Designing a minibinder for a haloacid dehalogenase

The target is a haloacid dehalogenase from Desulfobacterales.

Target sequence: MIDPAVLAFDIDGVIADTMHLFLDILADHYDVHTVRYEDITCYQLDQCLDLDEETLEGAIARILEGRYRAELKPYPGSGEVLRRIAETTGRVLMVTARPDPGPIADWMDRLLDGQHHRAQIVATGSFEAKTDVLLQNGVRWFVEDRLDTCHLLKAAGITPVVFSQPWNRESHDYVQVASWPELERRIDYP

Starting binder: MIDELKKRYEELKASGEGIEELKELRDRLRRILESADLKDPDEYIEYDAAQRVGWFTIVEIRRLEQ

Structure prediction before any mutation:
């Protein structure tokens, strides 16, 4: 059972369904309709998707800039669980490798309506800074979608929880959850 | 090496100028990413960091060109 007071979350691929947004951007701005969610089998998109460099870079840039028409959606149930953690423990911590938290912070405020003042988002820009922030905040459990990051977190003494995605199907020994309801069943609320 | 390139990106972003230097940085980062595949987990950290700095650099170039 996971103590919510020492639990933190990545954003993209865990809370925010960024890869469906990426597919929508490909359709809306680049007229690309051939990529399916299940085709995204690696985190480095250029290694698993057959897209020209300009299209791939442009779509990623639009996500980071907040320049898209489609809706960025949360994974189902995420808002409810995050709000409950905030109510129960007084804080919910999200840590992301995004360079600029601005666009995702506004989005998160809307998701956490009523509890947004208890949300803490730290944008680190790199994995090494992410590990330092987590240790400094006493985090013992981190929900993450990248297996390579999970391995490094484990080595640093932080227990990963893998959020199932097409890009993390390799075998591992970590706790793995397929949904936010499944994750919540592992949380030991006081 | 990647720490120096990240520092260069941060200096260029803070200046609010230097679009040609940003393009040179982007091209250098692209060449690093095109090198031989990395199988070592420690080298994977460096590769991932280079890719992220590359995305940040592209976004800044686009901002300055608007």
């Amino acid at each position: 059972m996971i103590d919510p007071a020492v639990l933190a979350f990545d954003i993209d691929g865990v809370i925010a369904d960024t890869m469906h947004l990426f597919l929508d951007i490909l359709a809306d701005h680049y007229d690309v309709h051939t990529v399916r969610y299940e085709d995204i089998t690696c985190y480095q998109l250029d290694q698993c998707l057959d897209l020209d460099e300009e299209t791939l870079e442009g779509a990623i840039a639009r996500i980071l800039e907040g320049r898209y028409r489609a809706e960025l959606k949360p994974y189902p149930g995420s808002g409810e669980v995050l709000r409950r953690i905030a109510e129960t423990t007084g804080r919910v911590l999200m840590v992301t490798a995004r360079p600029d938290p601005g666009p995702i912070a506004d989005w998160m405020d809307r998701l956490l309506d009523g509890q947004h003042h208890r949300a803490q988002i730290v944008a680190t820009g790199s994995f090494e800074a992410k590990t330092d922030v987590l240790l400094q905040n006493g985090v013992r459990w981190f929900v993450e979608d990248r297996l390579d990051t999970c391995h490094l977190l484990k080595a640093a003494g932080i227990t990963p929880v893998v959020f199932s995605q097409p890009w993390n199907r390799e075998s591992h020994d970590y706790v793995q959850v397929a949904s936010w309801p499944e994750l919540e069943r592992r949380i030991d609320y006081p | 090496m990647i720490d120096e390139l990240k520092k260069r990106y941060e200096e260029l972003k803070a200046s609010g100028e230097g679009i040609e230097e940003l393009k040179e940085l982007r091209d250098r980062l692209r060449r690093i990413l095109e090198s031989a595949d990395l199988k070592d987990p420690d080298e994977y950290i460096e590769y991932d960091a280079a890719q992220r700095v590359g995305w940040f650099t592209i976004v800044e170039i686009r901002r300055l060109e608007q």

All structures and binding effects here come from computation, not experiment.

1. Problem: What do Tyr44Leu, Tyr47Val and Val59Lys do in the binder's third helix? The starting design has no reliable pose, so its contacts are unknown. Solution: The candidate scores below the start, which remains the working design. No single change can be blamed.

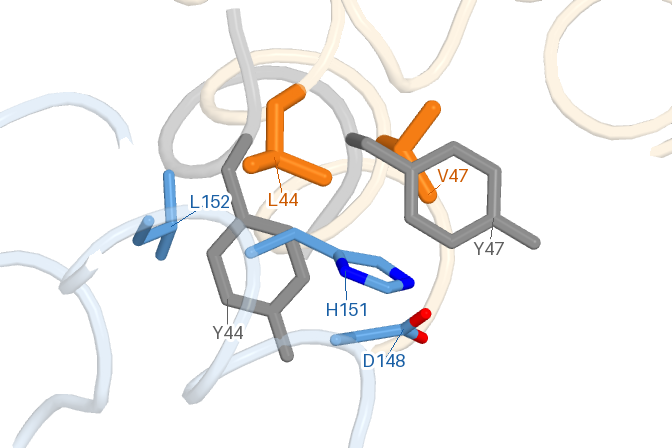
Tyr44Leu and Tyr47Val, overlaid near target Asp148, His151 and Leu152, with old side chains gray, new ones orange and target residues blue. Dashes in these pictures mark polar contacts in a single prediction; some don't hold up in repeat predictions, and the text doesn't count them.

2. Problem: How does Tyr44Leu fare alone? Solution: It is computed to be unfavorable. Neither version has a dependable pose to explain why.

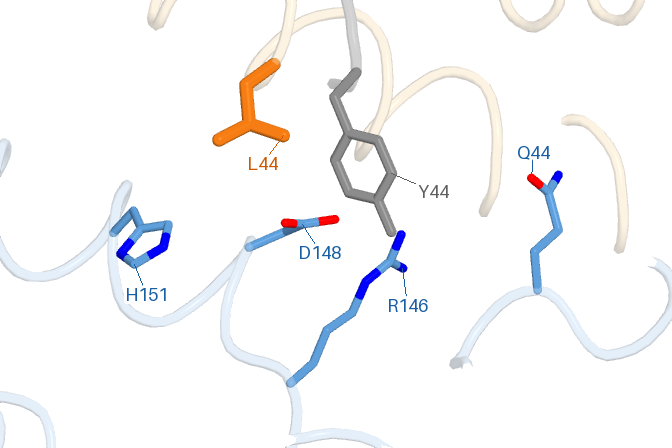
Tyr44Leu with target Gln44, Arg146, Asp148 and His151.

3. Problem: What if Trp55Lys trades a third-helix aromatic for a positive charge? Solution: The candidate is predicted to bind more weakly. Lost nonpolar surface may matter, though the contacts are uncertain.

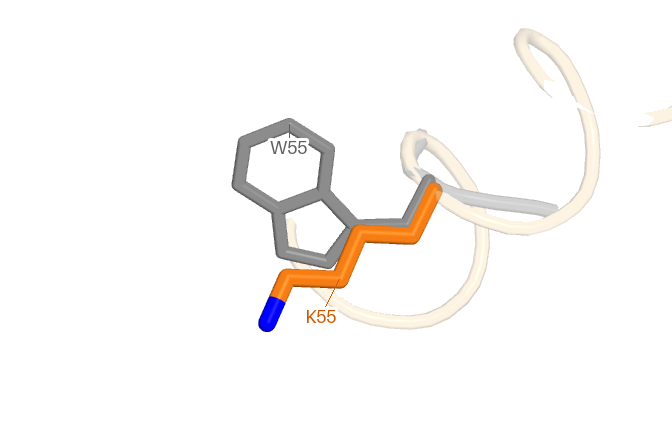
Trp55Lys in overlay, with no target residue close enough to draw.

4. Problem: How does Lys6Arg in the first helix combine with Tyr44Arg and Ile58Val in the third? Solution: The trio is inferior by the score, and no trustworthy interface emerges to suggest a cause.

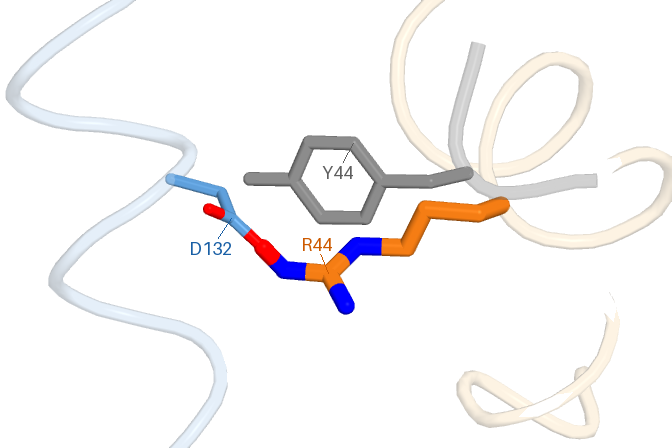
Tyr44Arg in overlay, near target Asp132.

5. Problem: What happens when Arg30Gly removes a side chain from the second helix? Solution: It scores below the working design. Glycine may loosen the helix, or the arginine itself may be useful.

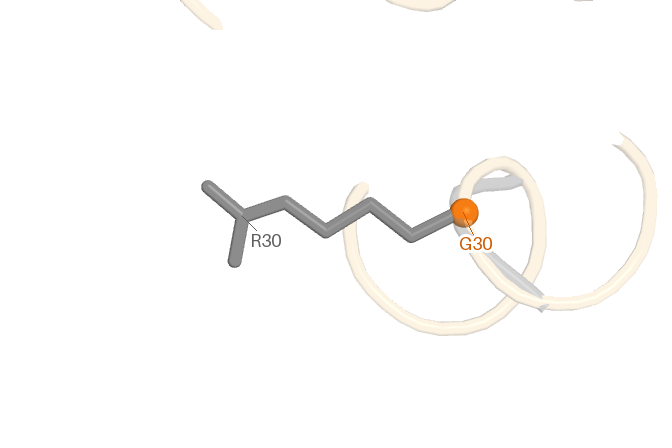
Arg30Gly in overlay, with no target residue in drawing range.

6. Problem: Do Asp48Tyr, Ile58His and Val59Phe, each adding a ring, suit the third helix? Solution: Together they are computed to be unfavorable. The binder's placement is too uncertain to say why.

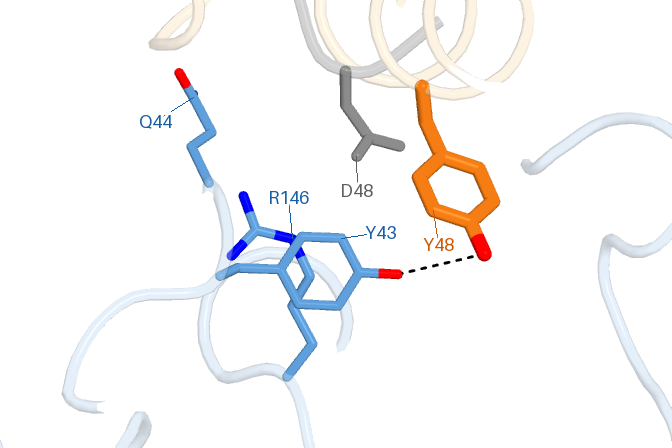
Asp48Tyr with target Tyr43, Gln44 and Arg146.

7. Problem: What does the smaller, neutral side chain of Trp55Asn do? Solution: Predicted binding is weaker. Since lysine also loses here, the position may prefer a large nonpolar surface.

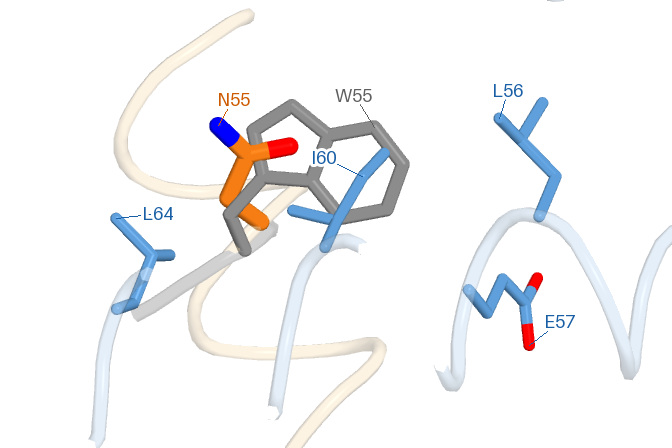
Trp55Asn with target Leu56, Glu57, Ile60 and Leu64.

8. Problem: How does Arg30Tyr, swapping a charge for a ring, compare? Solution: It is inferior by the score, so the start remains the working design. Both tyrosine and glycine remove a positive charge, a possible common cause.

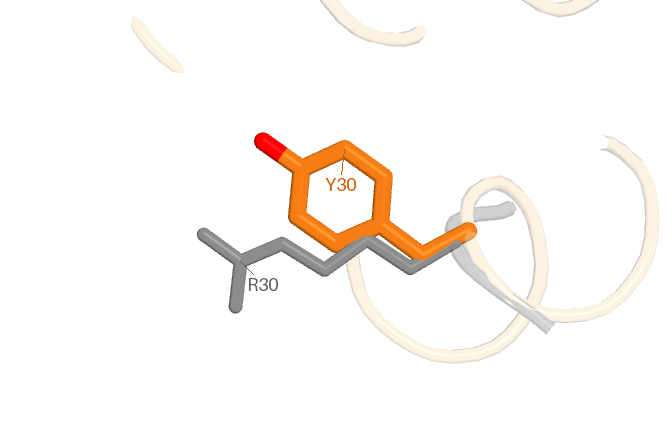
Arg30Tyr in overlay, with no target residue near enough to show.

9. Problem: What if Phe56Ala trims a third-helix ring, its contacts unknown, to a methyl group? Solution: The candidate scores far above the start and becomes the working design. The binder now adopts a well-defined pose, with its Ala56 against target Pro99. The phenylalanine was probably too bulky to let the helix settle there.

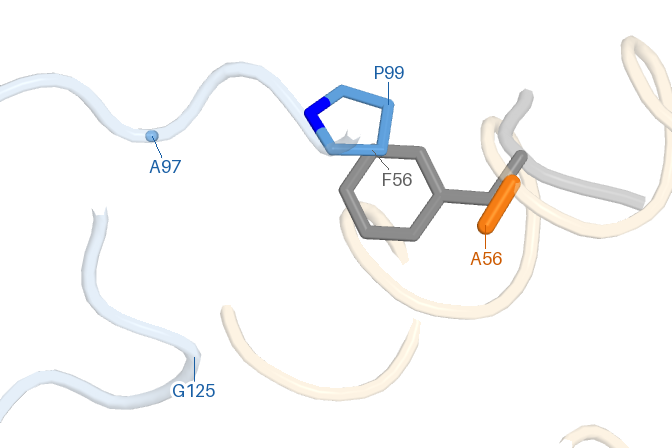
Phe56Ala with target Ala97, Pro99 and Gly125.

10. Problem: What do Tyr47His, Asp48Thr and Val59Arg do together? On the third helix, binder Tyr47 grazes target Gln44 and Arg146, binder Asp48 brushes target Ser126, Phe127 and Arg146, and binder Val59 rests against target Leu64 and Glu65. Solution: The candidate is predicted to bind far more weakly and is dropped. Its pose is no longer reliable. Removing an acid near an arginine or placing a charge beside a leucine could hurt, but the effects cannot be separated.

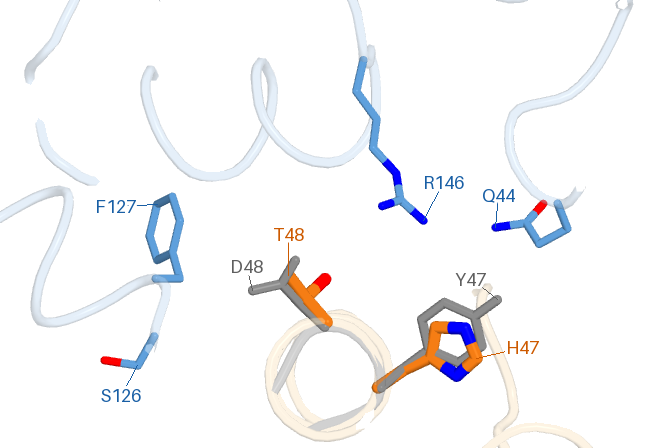
Asp48Thr and Tyr47His laid onto the earlier pose, with target Gln44, Ser126, Phe127 and Arg146.

11. Problem: How does Arg52Thr affect the middle of the third helix? The arginine lies against target Ala97, Gly125 and Ser126 and hydrogen-bonds to target Thr124. Solution: The candidate is superior by the score and becomes the working design. Binder Thr52 hydrogen-bonds to the backbone of target Ala97 and touches target Pro99 and Gly125. Binder Asp48 gains a salt bridge to target Arg146, while binder Ile45 and Ala49 meet target Phe127 and Ser126, respectively. Binder Arg30 loses its salt bridge to target Glu53, and binder Tyr44 leaves target Arg146. Shedding the long, charged side chain may let the helix sit closer to the target's loops.

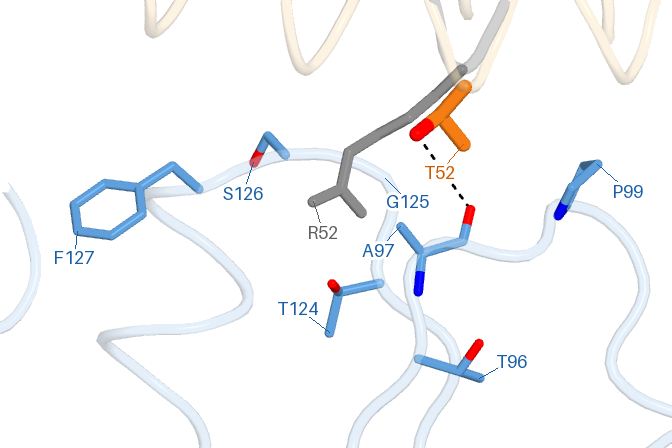
Arg52Thr with target Ala97, Pro99, Thr124, Gly125 and Ser126.

12. Problem: What comes of Ala49Leu, which enlarges a third-helix residue touching target Ser126? Solution: It is computed to be unfavorable, so alanine stays. The leucine reaches target Gly125 as well, but binder Thr52 loses its hydrogen bond to target Ala97. The added bulk may nudge the helix out of position.

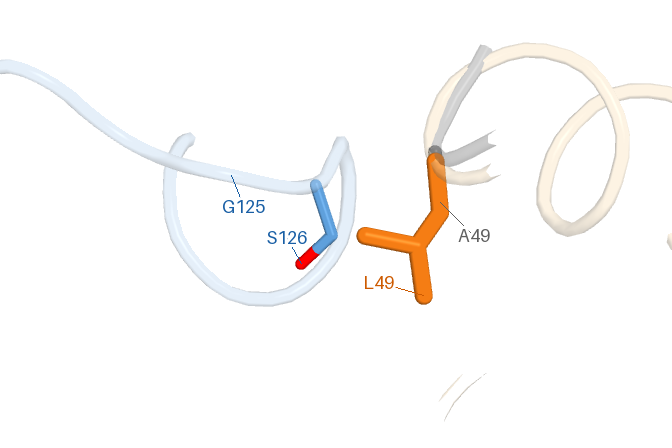
Ala49Leu with target Gly125 and Ser126.

13. Problem: What does Ala56Leu do where the binder meets target Pro99? Solution: The candidate scores far below the working design. Leucine still touches the proline, but binder Ile45, Ala49 and Thr52 lose their respective links to target Phe127, Ser126 and Ala97, and new polar contacts elsewhere do not compensate. With phenylalanine also poor here, the space appears to fit only a small side chain.

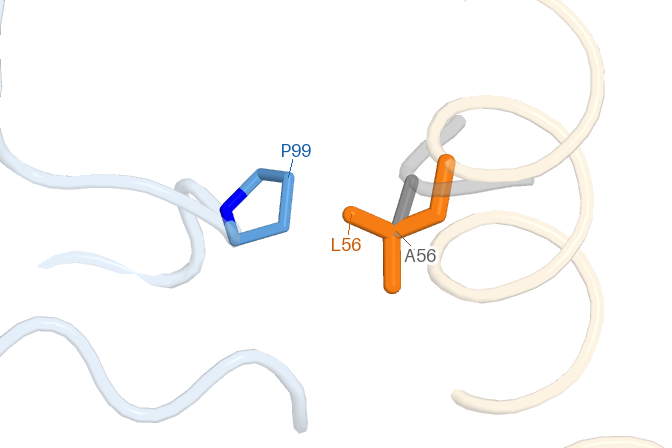
Ala56Leu with target Pro99.

14. Problem: How does Tyr44Leu fare in the current working design? The tyrosine lies against target Asp148 and Leu152 and hydrogen-bonds to target Thr149. Solution: The score is essentially unchanged, and the change is not kept. Leucine preserves the packing without the hydrogen bond, suggesting that this bond adds little. The same change was unfavorable in the starting design, so context matters.

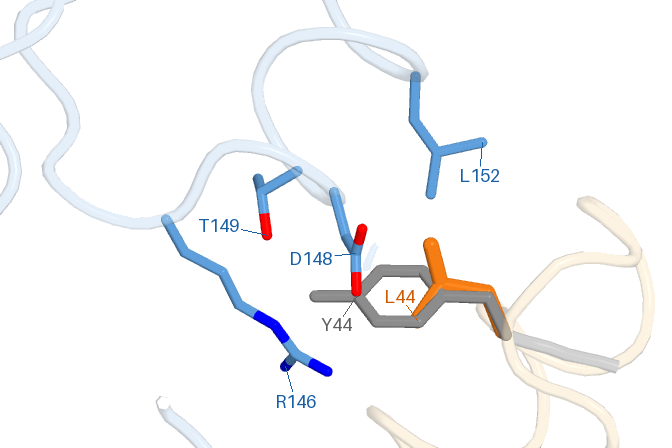
Tyr44Leu with target Arg146, Asp148, Thr149 and Leu152.

15. Problem: What if Gln51Asp shortens a third-helix residue that lightly touches target Tyr43? Solution: The candidate scores about level with the working design, which keeps its glutamine. The aspartate finds no lasting partner. Binder Asp48 loses its salt bridge, and binder Thr52 loses its hold on target Ala97 and Pro99. The contacts do not explain why the score holds steady.

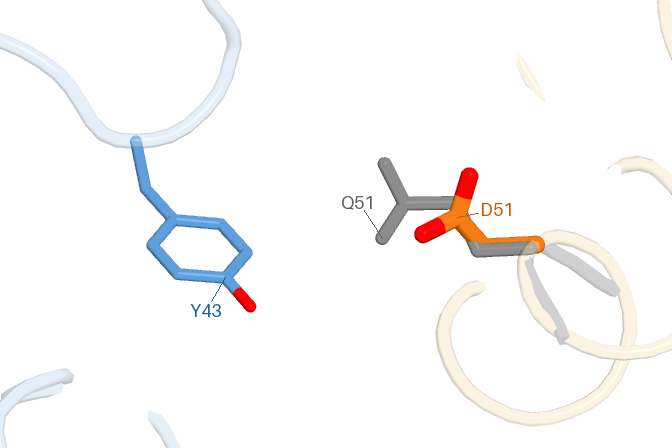
Gln51Asp with target Tyr43.

16. Problem: How do Tyr44Leu, Thr52Tyr and Gly54Phe act together on the third helix? Binder Tyr44 contacts target Asp148, Thr149 and Leu152, binder Thr52 contacts target Ala97, Pro99 and Gly125, and binder Gly54 has no consistent partner. Solution: The candidate is predicted to bind more tightly, and all three changes enter the working design. Binder Leu44 keeps the packing on target Asp148 and Leu152. Binder Tyr52 gives up the backbone hydrogen bond and covers target Pro99, Thr124 and Gly125, while binder Phe54 leans on target Glu57. Binder Arg30 regains its salt bridge to target Glu53, although binder Ala49 and Trp55 lose touch with target Ser126 and Ala61, respectively. Broader packing or a steadier helix without glycine could explain the gain, but no one change can take the credit.

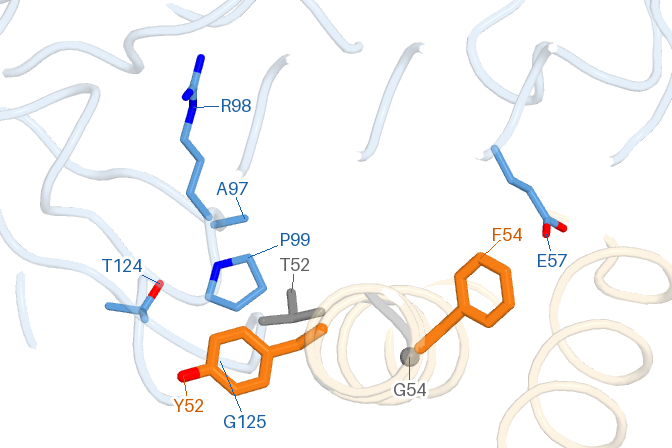
Thr52Tyr and Gly54Phe with target Glu57, Ala97, Arg98, Pro99, Thr124 and Gly125.

17. Problem: What happens when Tyr52Asn replaces the ring covering target Pro99, Thr124 and Gly125? Solution: Predicted binding is about the same, and tyrosine stays. The asparagine touches target Gly125 and hydrogen-bonds to the backbone of target Ala97, much as threonine did. That bond may offset the lost packing.

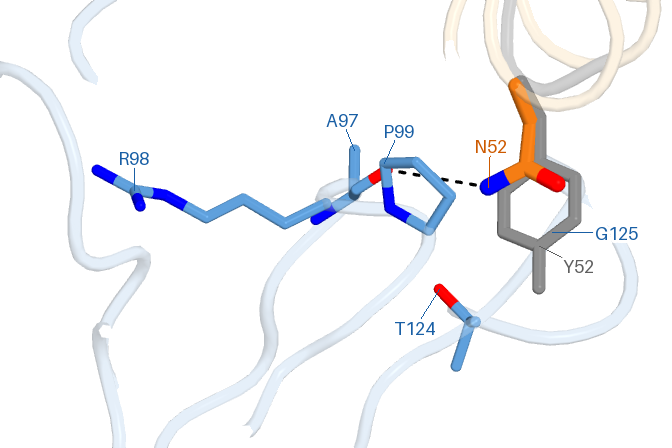
Tyr52Asn with target Ala97, Arg98, Pro99, Thr124 and Gly125.

The best design overall is candidate 16, which scores far above the start. Relative to that sequence, it carries Tyr44Leu, Arg52Tyr, Gly54Phe and Phe56Ala.

Final binder: MIDELKKRYEELKASGEGIEELKELRDRLRRILESADLKDPDELIEYDAAQYVFWATIVEIRRLEQ

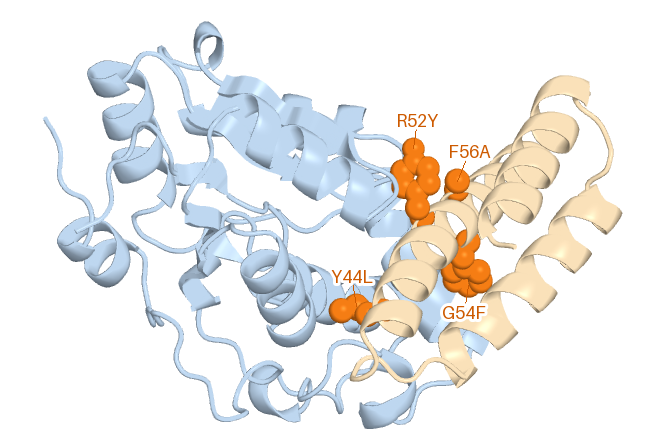
The final complex, with the target pale blue, the binder pale orange and the side chains that differ from the start as orange spheres.

The predictions favor a binder whose third helix fits closely against the target. The clearest preference is for a small side chain at binder position 56, facing target Pro99. Alanine also outscores leucine at binder position 49. Binder position 52 appears to prefer an uncharged residue, either a ring that covers the target's loops or a short polar group that bonds to their backbone.

Nonpolar packing carries much of the modelled interface. Binder Trp55 lies against target Glu57, Ile60, Leu64 and Pro99, flanked by binder Phe54 and Val59. Binder Ile45 meets target Phe127 and Leu152, and binder Tyr47 meets target Tyr43 and Gln44. Once the pose is established, either leucine or tyrosine serves at binder position 44. Salt bridges surround this core, joining binder Arg30 to target Glu53 and Glu57, binder Asp48 to target Arg146, binder Lys39 to target Glu170, and binder Arg62 to target Glu65, although the last two binder positions are never varied.

On the binder, the predictions argue against bulk at position 56 and against combining His47, Thr48 and Arg59. They also disfavor polar replacements for Trp55 and the loss of Arg30, though that evidence comes only from the starting design, whose pose is uncertain.